A lone tryptophan, in a loop near the amino terminus, marked one end of a site that continued along the strands and helices of an SGNH/GDSL hydrolase family protein from Empedobacter.

The target sequence was: MPLWNEITDLKIGIDASANFINQPIVYKKKIVVYGSSIVQGASASRPGMNYPSILTRKTGYEFINLDLSGSAKIEIELAEMIKDIQGVDLFILDCVPNSSPEEIKSRTIPFVKLLRKYHPKTPILMVESLIRPMSKFDLTAHEDMTRQNQTYRTQYDTLIKEGVKDLYLLKGDNLIGSDNEGSTDGIHPNDLGFSRLSEAIEKKVNEILSKK

The 68-residue minibinder began as: GEIDLLTDVSPDQALVMFVRIAMAFRDEIRNNDLRVWIYMKFKDGDVAILTAEYEDGVIQIRERLRRN

Folding the sequences together gives this model.
Amino acid sequence: MPLWNEITDLKIGIDASANFINQPIVYKKKIVVYGSSIVQGASASRPGMNYPSILTRKTGYEFINLDLSGSAKIEIELAEMIKDIQGVDLFILDCVPNSSPEEIKSRTIPFVKLLRKYHPKTPILMVESLIRPMSKFDLTAHEDMTRQNQTYRTQYDTLIKEGVKDLYLLKGDNLIGSDNEGSTDGIHPNDLGFSRLSEAIEKKVNEILSKK
Amino acid sequence: GEIDLLTDVSPDQALVMFVRIAMAFRDEIRNNDLRVWIYMKFKDGDVAILTAEYEDGVIQIRERLRRN
Repeated sequence: MPLWNEITDLKIGIDASANFINQPIVYKKKIVVYGSSIVQGASASRPGMNYPSILTRKTGYEFINLDLSGSAKIEIELAEMIKDIQGVDLFILDCVPNSSPEEIKSRTIPFVKLLRKYHPKTPILMVESLIRPMSKFDLTAHEDMTRQNQTYRTQYDTLIKEGVKDLYLLKGDNLIGSDNEGSTDGIHPNDLGFSRLSEAIEKKVNEILSKK
Repeated sequence: GEIDLLTDVSPDQALVMFVRIAMAFRDEIRNNDLRVWIYMKFKDGDVAILTAEYEDGVIQIRERLRRN
């Protein structure tokens, strides 16, 4: 991720698409996902194979997906953005893959606490980075993923010990299977990998939302 | 429509403003295929573009590829 420095030109715009939808869609639940390139489905063979899109079709929940690619580094400014979204039934924080252990250690708790402050009862699901198949063959990559997930899990444990309620963790082990068929490039899920991740996320989401 | 902002706005402040605008138009993004976008040019000449649009059944707020 290149460093964003001083802005010299800034524009914000709105394009009116030629397409109109005459009838509003009514969704059962609203889920906000903050995530990396994995959430956007970068390696999928076809559109809509990321888990927010798969689960929207399967459950009828509204997913608002903040897919910042390599920019998803647990920045508190992003929590400031998403804290104002009204009527959120679940926050999914799937933001580990591009975050250093140091960033995770310093940024996770402030991020979660800010969301909790503005959403006292809304469940928050922390999702660890999935264990990528290439890590079997690259000891440095394996150690890096392990450090990221261990650091994130430590932040989760600290928050639980401090009494933060309605906080959940999905561990990164076997989210796309252990047979190496869930990734073609060893880094990103393929269609099978996204389907498996979607099933794991769905199971956890259903467990959380059934507790209402 | 386009608003050209001459400001001391940091990149993080610009993103907050962008997301707030996108959320204010959430229904239009979902129901009418409205697209909200932000363009940021940096001192080193890099460009970042983000979009908020209805894509693949979800409201996607997505960083696009940078261009010089």

All effects on binding were estimated from modeled structures, and none was tested experimentally. Each design was made from the best design so far, and its changes were kept only if it ranked higher.

Ile59Ser altered the binder's fourth strand, whose contacts were unknown because the starting design could not be placed reliably on the target. The predicted effect was unfavorable for binding. Placement remained uncertain, leaving no structural explanation.

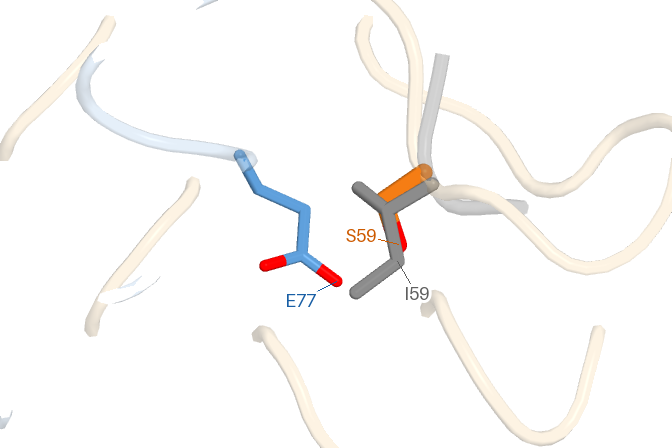
Ile59Ser near target Glu77, with the earlier binder superposed on the new pose (old side chain gray, new orange, target residues blue). Only one of the repeated predictions is pictured each time, with dashes for its possible hydrogen bonds; only those that persist from model to model count as bonds in the text.

Tyr39Leu replaced a second-strand residue whose partners were equally undefined. Judged against the starting design, it conferred diminished predicted binding, again without a dependable model of the complex.

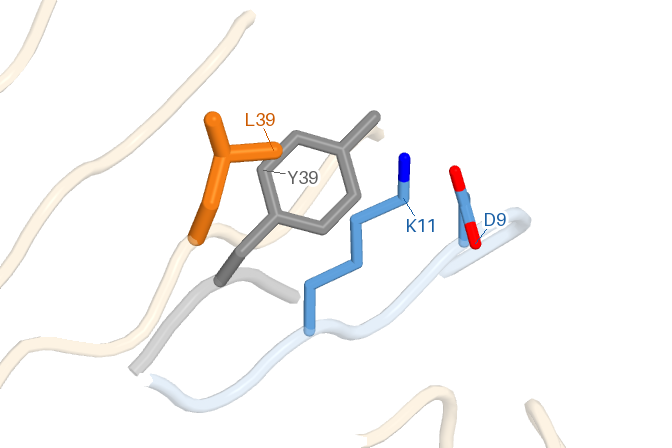
Tyr39Leu beside target Asp9 and Lys11.

Asp12Ile changed a residue of the binder's helix, also without assignable contacts. It greatly improved predicted binding and was kept. The isoleucine rested against target Leu3, Glu75, Glu77 and Leu78. Aspartate had probably been repelled by the two glutamates, whereas a nonpolar side chain suited the leucines.

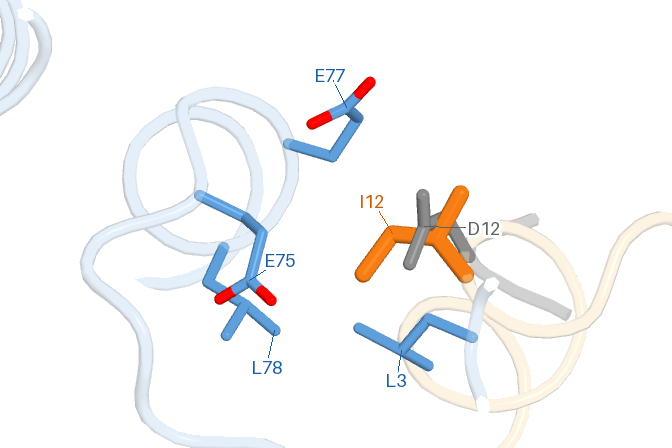
Asp12Ile among target Leu3, Glu75, Glu77 and Leu78.

As for Glu2Gln, where the first-strand glutamate had grazed target Lys11, Ile12 and Gly13, the design was expected to bind about as well as before. Glutamine only brushed the latter two, suggesting a peripheral position.

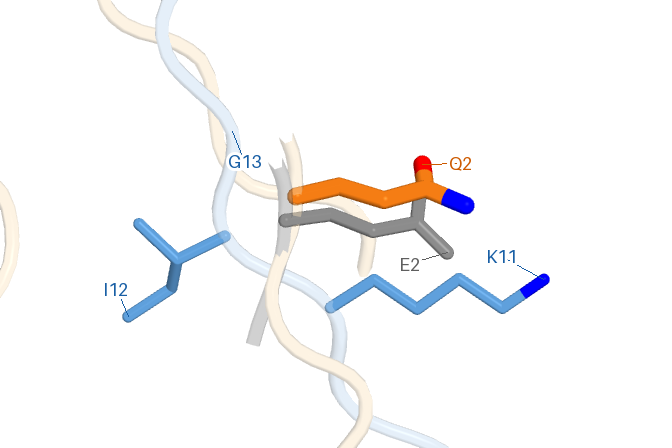
Glu2Gln near target Lys11, Ile12 and Gly13.

Leu5Ile/Ile12Trp changed a loop leucine that touched target Leu10 and Ile12, with a backbone bond to the former, and the helical isoleucine facing target Leu3, Glu75, Glu77 and Leu78. The modeled complex was about as tight as that of the best design so far. Both replacements kept those partners, although nearby helix contacts shifted, so the extra bulk at binder position 12 apparently offered little.

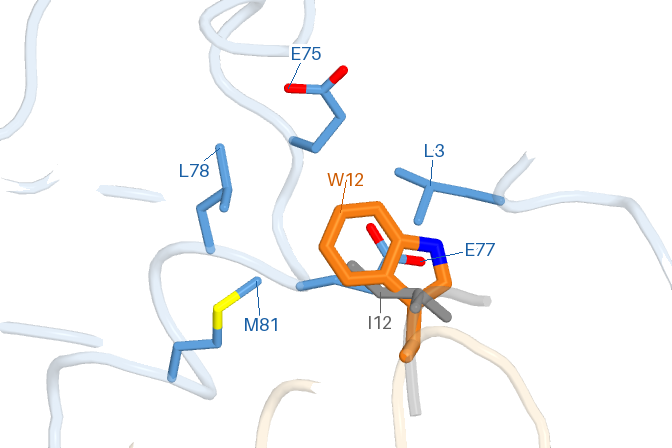
Ile12Trp with target Leu3, Glu75, Glu77, Leu78 and Met81.

Ile21Pro replaced a helical residue lying against target Ile12. The computed effect was strongly unfavorable. Proline held no persistent contact, and binder Ala14 and Met17 lost target Leu10 and Ile12, respectively. Lacking an amide hydrogen, proline probably distorted the helix.

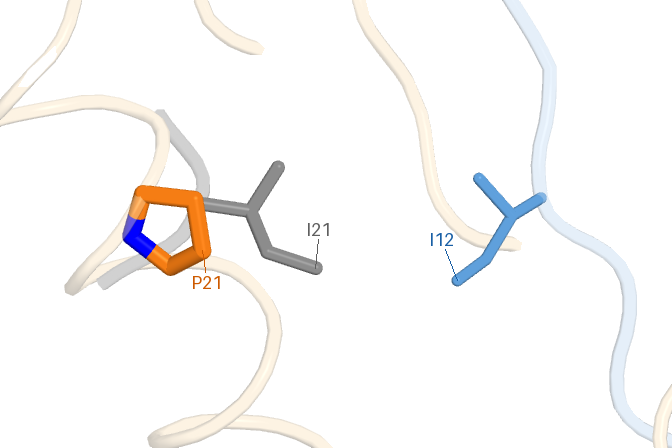
Ile21Pro beside target Ile12.

Leu15Arg/Ile38Leu altered a helical leucine touching target Met1, Leu68 and Leu78 and a second-strand isoleucine touching target Leu10 and Ile12. Against the best design so far, the pair conferred improved predicted binding and was carried forward. Arginine met target Gly70, and the new leucine retained its predecessor's partners. Binder Val19 also reached target Leu68, and binder Thr7 reached target Ile7 and Asp9. This repacking may have helped, but neither change could be credited alone.

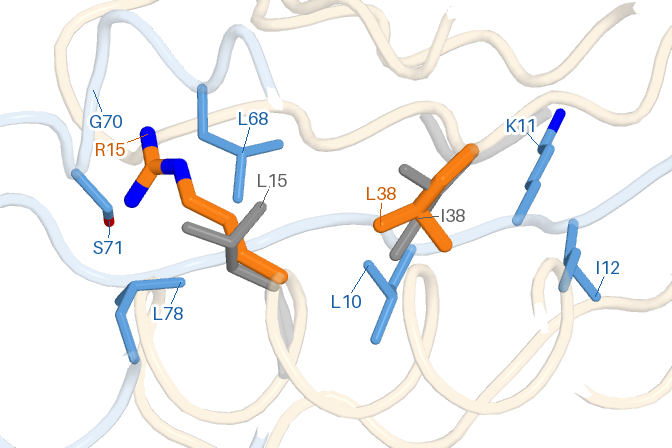
Leu15Arg/Ile38Leu with target Leu10, Ile12, Leu68, Gly70 and Leu78.

Asp33Gly removed a loop side chain that leaned on target Phe20. It improved modeled binding and was retained. Glycine formed a backbone hydrogen bond with target Ser17, while binder Arg30 engaged the target's Gln23 backbone and Tyr27. Glycine's conformational freedom plausibly let the loop settle into this arrangement.

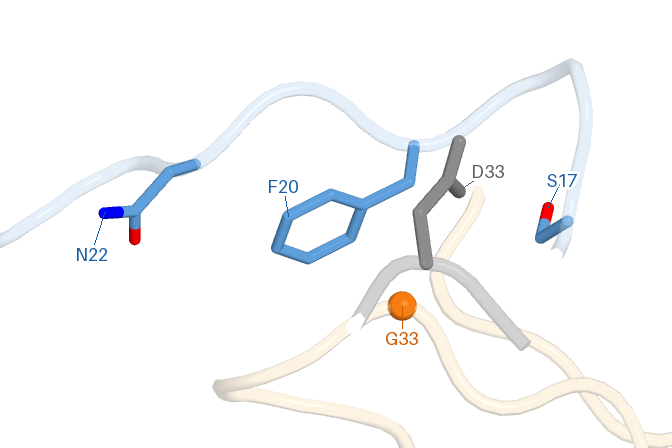
Asp33Gly near target Ser17, Phe20 and Asn22.

As for Met40Ala/Lys41Arg in the second strand, methionine had covered target Ile7 and Leu10, while lysine paired through its backbone with target Thr8 and Asp9. The design ended up binding worse in the prediction. Arginine preserved the backbone bonds but no longer lay against Asp9, and alanine scarcely reached target Asp9 and Leu10. Lost nonpolar packing was a likely cause, although the changes were not separated.

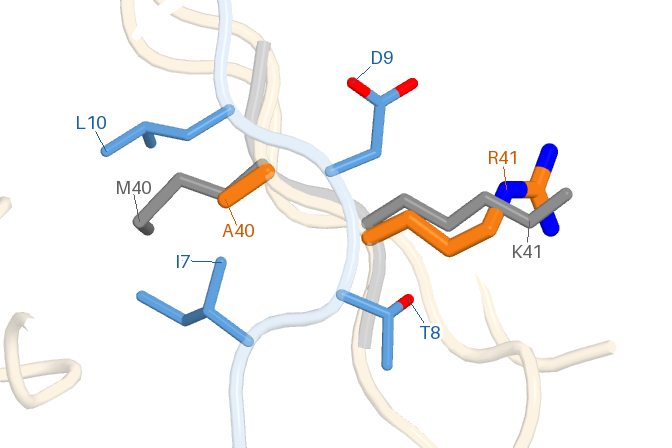
Met40Ala/Lys41Arg along target Ile7, Thr8, Asp9 and Leu10.

Glu55Val changed a third-strand residue adjoining target Asn19. The resulting complex was predicted to be neither appreciably tighter nor looser. Valine kept that contact, implying that the charge was dispensable, and new hydrogen bonds elsewhere brought no evident benefit.

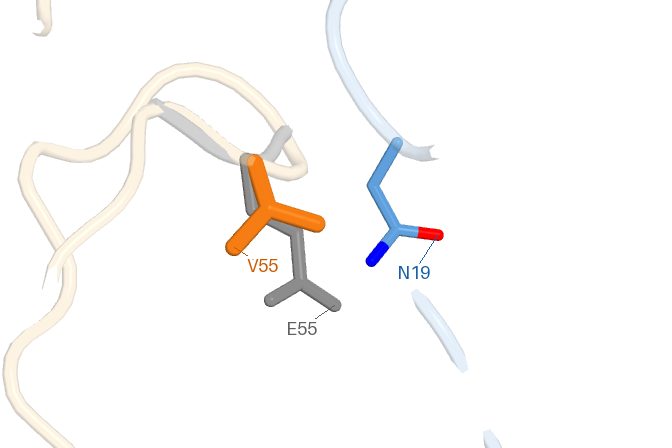
Glu55Val beside target Asn19.

Thr7Val exchanged hydroxyl for methyl in a loop residue touching target Ile7, Thr8 and Asp9. The computed effect was neutral. Valine met the same residues, so shape probably mattered more than polarity.

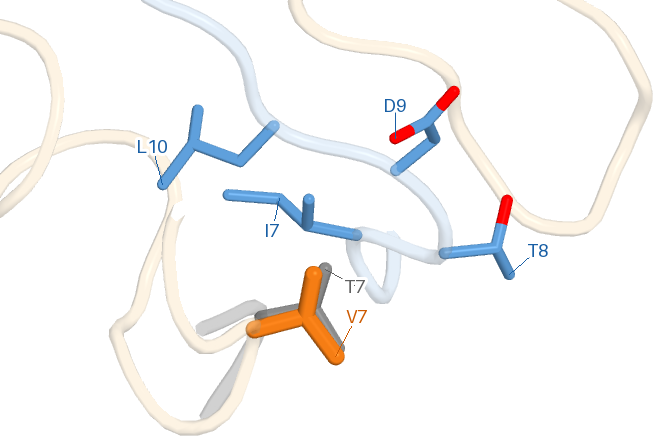
Thr7Val with target Ile7, Thr8, Asp9 and Leu10.

Leu6Pro replaced a loop residue in only glancing contact with target Leu10. Judged against the best design so far, it conferred improved predicted binding and was kept. Proline's contact was equally marginal and did not explain the gain, though its ring may have stiffened the loop in a useful conformation.

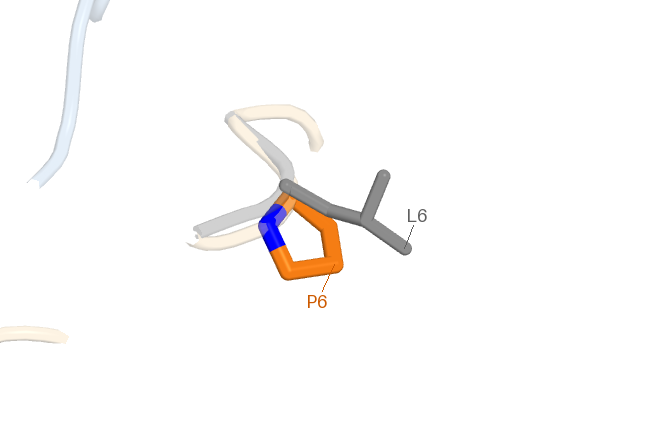
Leu6Pro, with no target residue near enough to be drawn.

Gly1Met/Tyr39Arg involved two strand residues: glycine shared a backbone bond with target Ile14, and tyrosine shared one with target Lys11 while touching Asp9. The pair left predicted binding essentially alone. Both bonds survived, methionine packed against Ile14, and arginine formed a salt bridge with Asp9, as binder Glu2 and Asp4 did with target Lys11. Repulsion between the arginine and that lysine may have offset these additions.

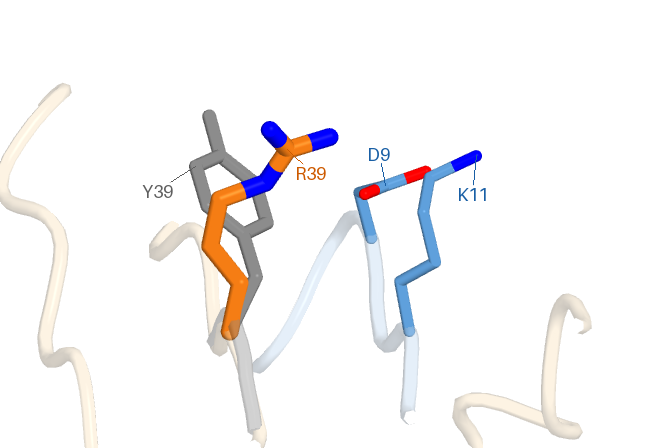
Tyr39Arg beside target Asp9 and Lys11.

As for Ala14Tyr, which enlarged a helical residue resting on target Leu10, the design was expected to bind worse. Tyrosine additionally reached target Ile7, but binder Met40 lost that residue, and binder Ile21 and Val36 lost target Ile12. The ring probably crowded its neighbors away.

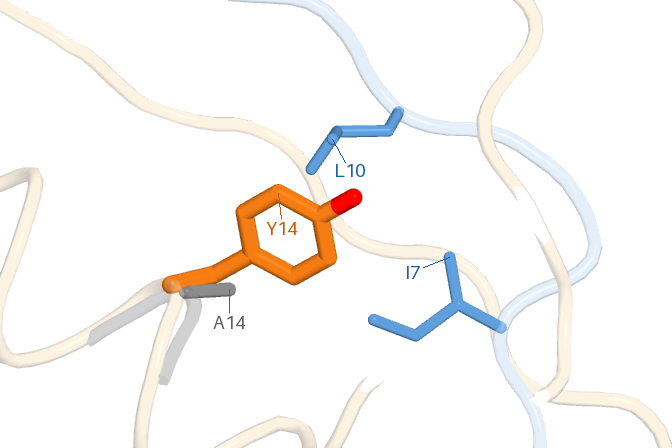
Ala14Tyr with target Ile7 and Leu10.

Leu5Phe altered the loop leucine lying on target Leu10 and Ile12. The modeled complex was looser than that of the best design so far. Phenylalanine kept both partners and the backbone bond, but binder Ile21 and Val36 parted from target Ile12 as binder Met17 reached it. Since isoleucine had been tolerated here, aromatic bulk seemed the difficulty.

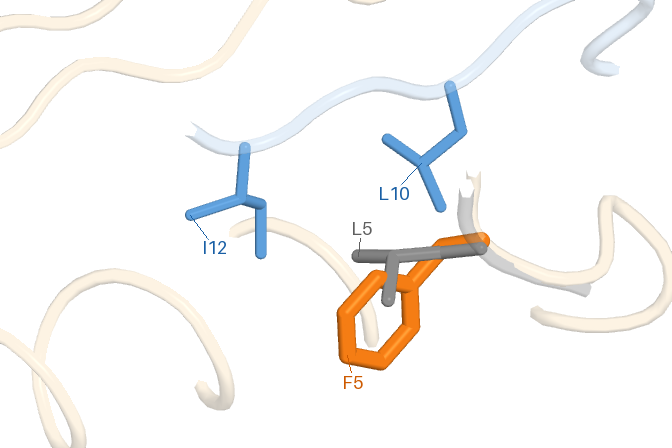
Leu5Phe against target Leu10 and Ile12.

Val36Leu/Phe42Leu changed second-strand residues, the valine touching target Ile12 and Ile14 and the phenylalanine target Asn5 and Ile7. The predicted effect was neutral. Binder Leu36 retained only target Ile14, and binder Leu42 skimmed target Glu6, Ile7 and Thr8. The contacts did not explain why this sparser packing was tolerated.

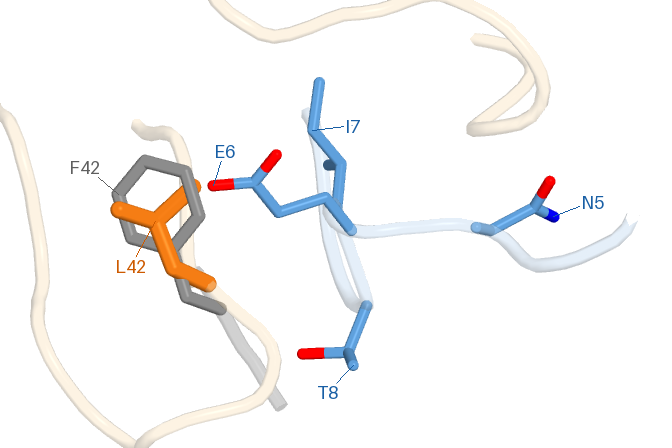
Phe42Leu near target Asn5, Glu6, Ile7 and Thr8.

The best design overall carried Leu6Pro/Asp12Ile/Leu15Arg/Asp33Gly/Ile38Leu and was predicted to bind far better than the start, through a confidently modeled interface.

Its sequence was: GEIDLPTDVSPIQARVMFVRIAMAFRDEIRNNGLRVWLYMKFKDGDVAILTAEYEDGVIQIRERLRRN

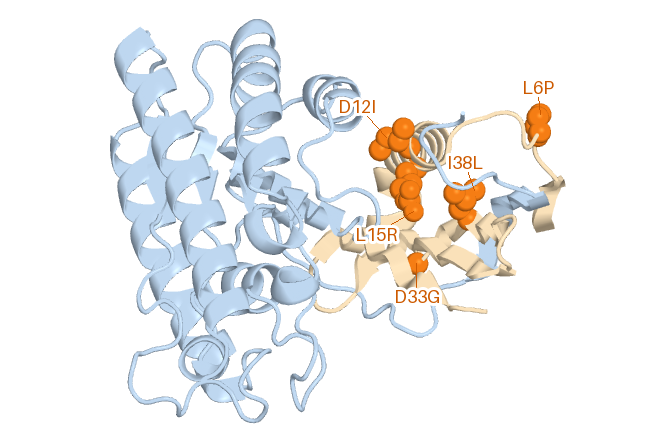
The final complex, with the target pale blue, the binder pale orange and side chains differing from the start as orange spheres.

Taken together, the predictions favored a binder that paired backbones with two target segments: its first two strands and adjoining loops with Glu6 to Ser17, and its fourth strand with Phe63 to Asp67. Aliphatic side chains at binder positions 5, 21, 36 and 38, with a small residue at 14 and methionine at 40, enclosed target Ile7, Leu10, Ile12 and Ile14. The models most clearly preferred a nonpolar residue over aspartate at binder position 12, facing target Glu75, Glu77 and Leu78. They also favored glycine at 33, proline at 6, and arginine at 15 together with leucine at 38. They disfavored proline in mid-helix, aromatic rings at binder positions 5 and 14, serine at 59, leucine at 39, and alanine at 40 combined with arginine at 41.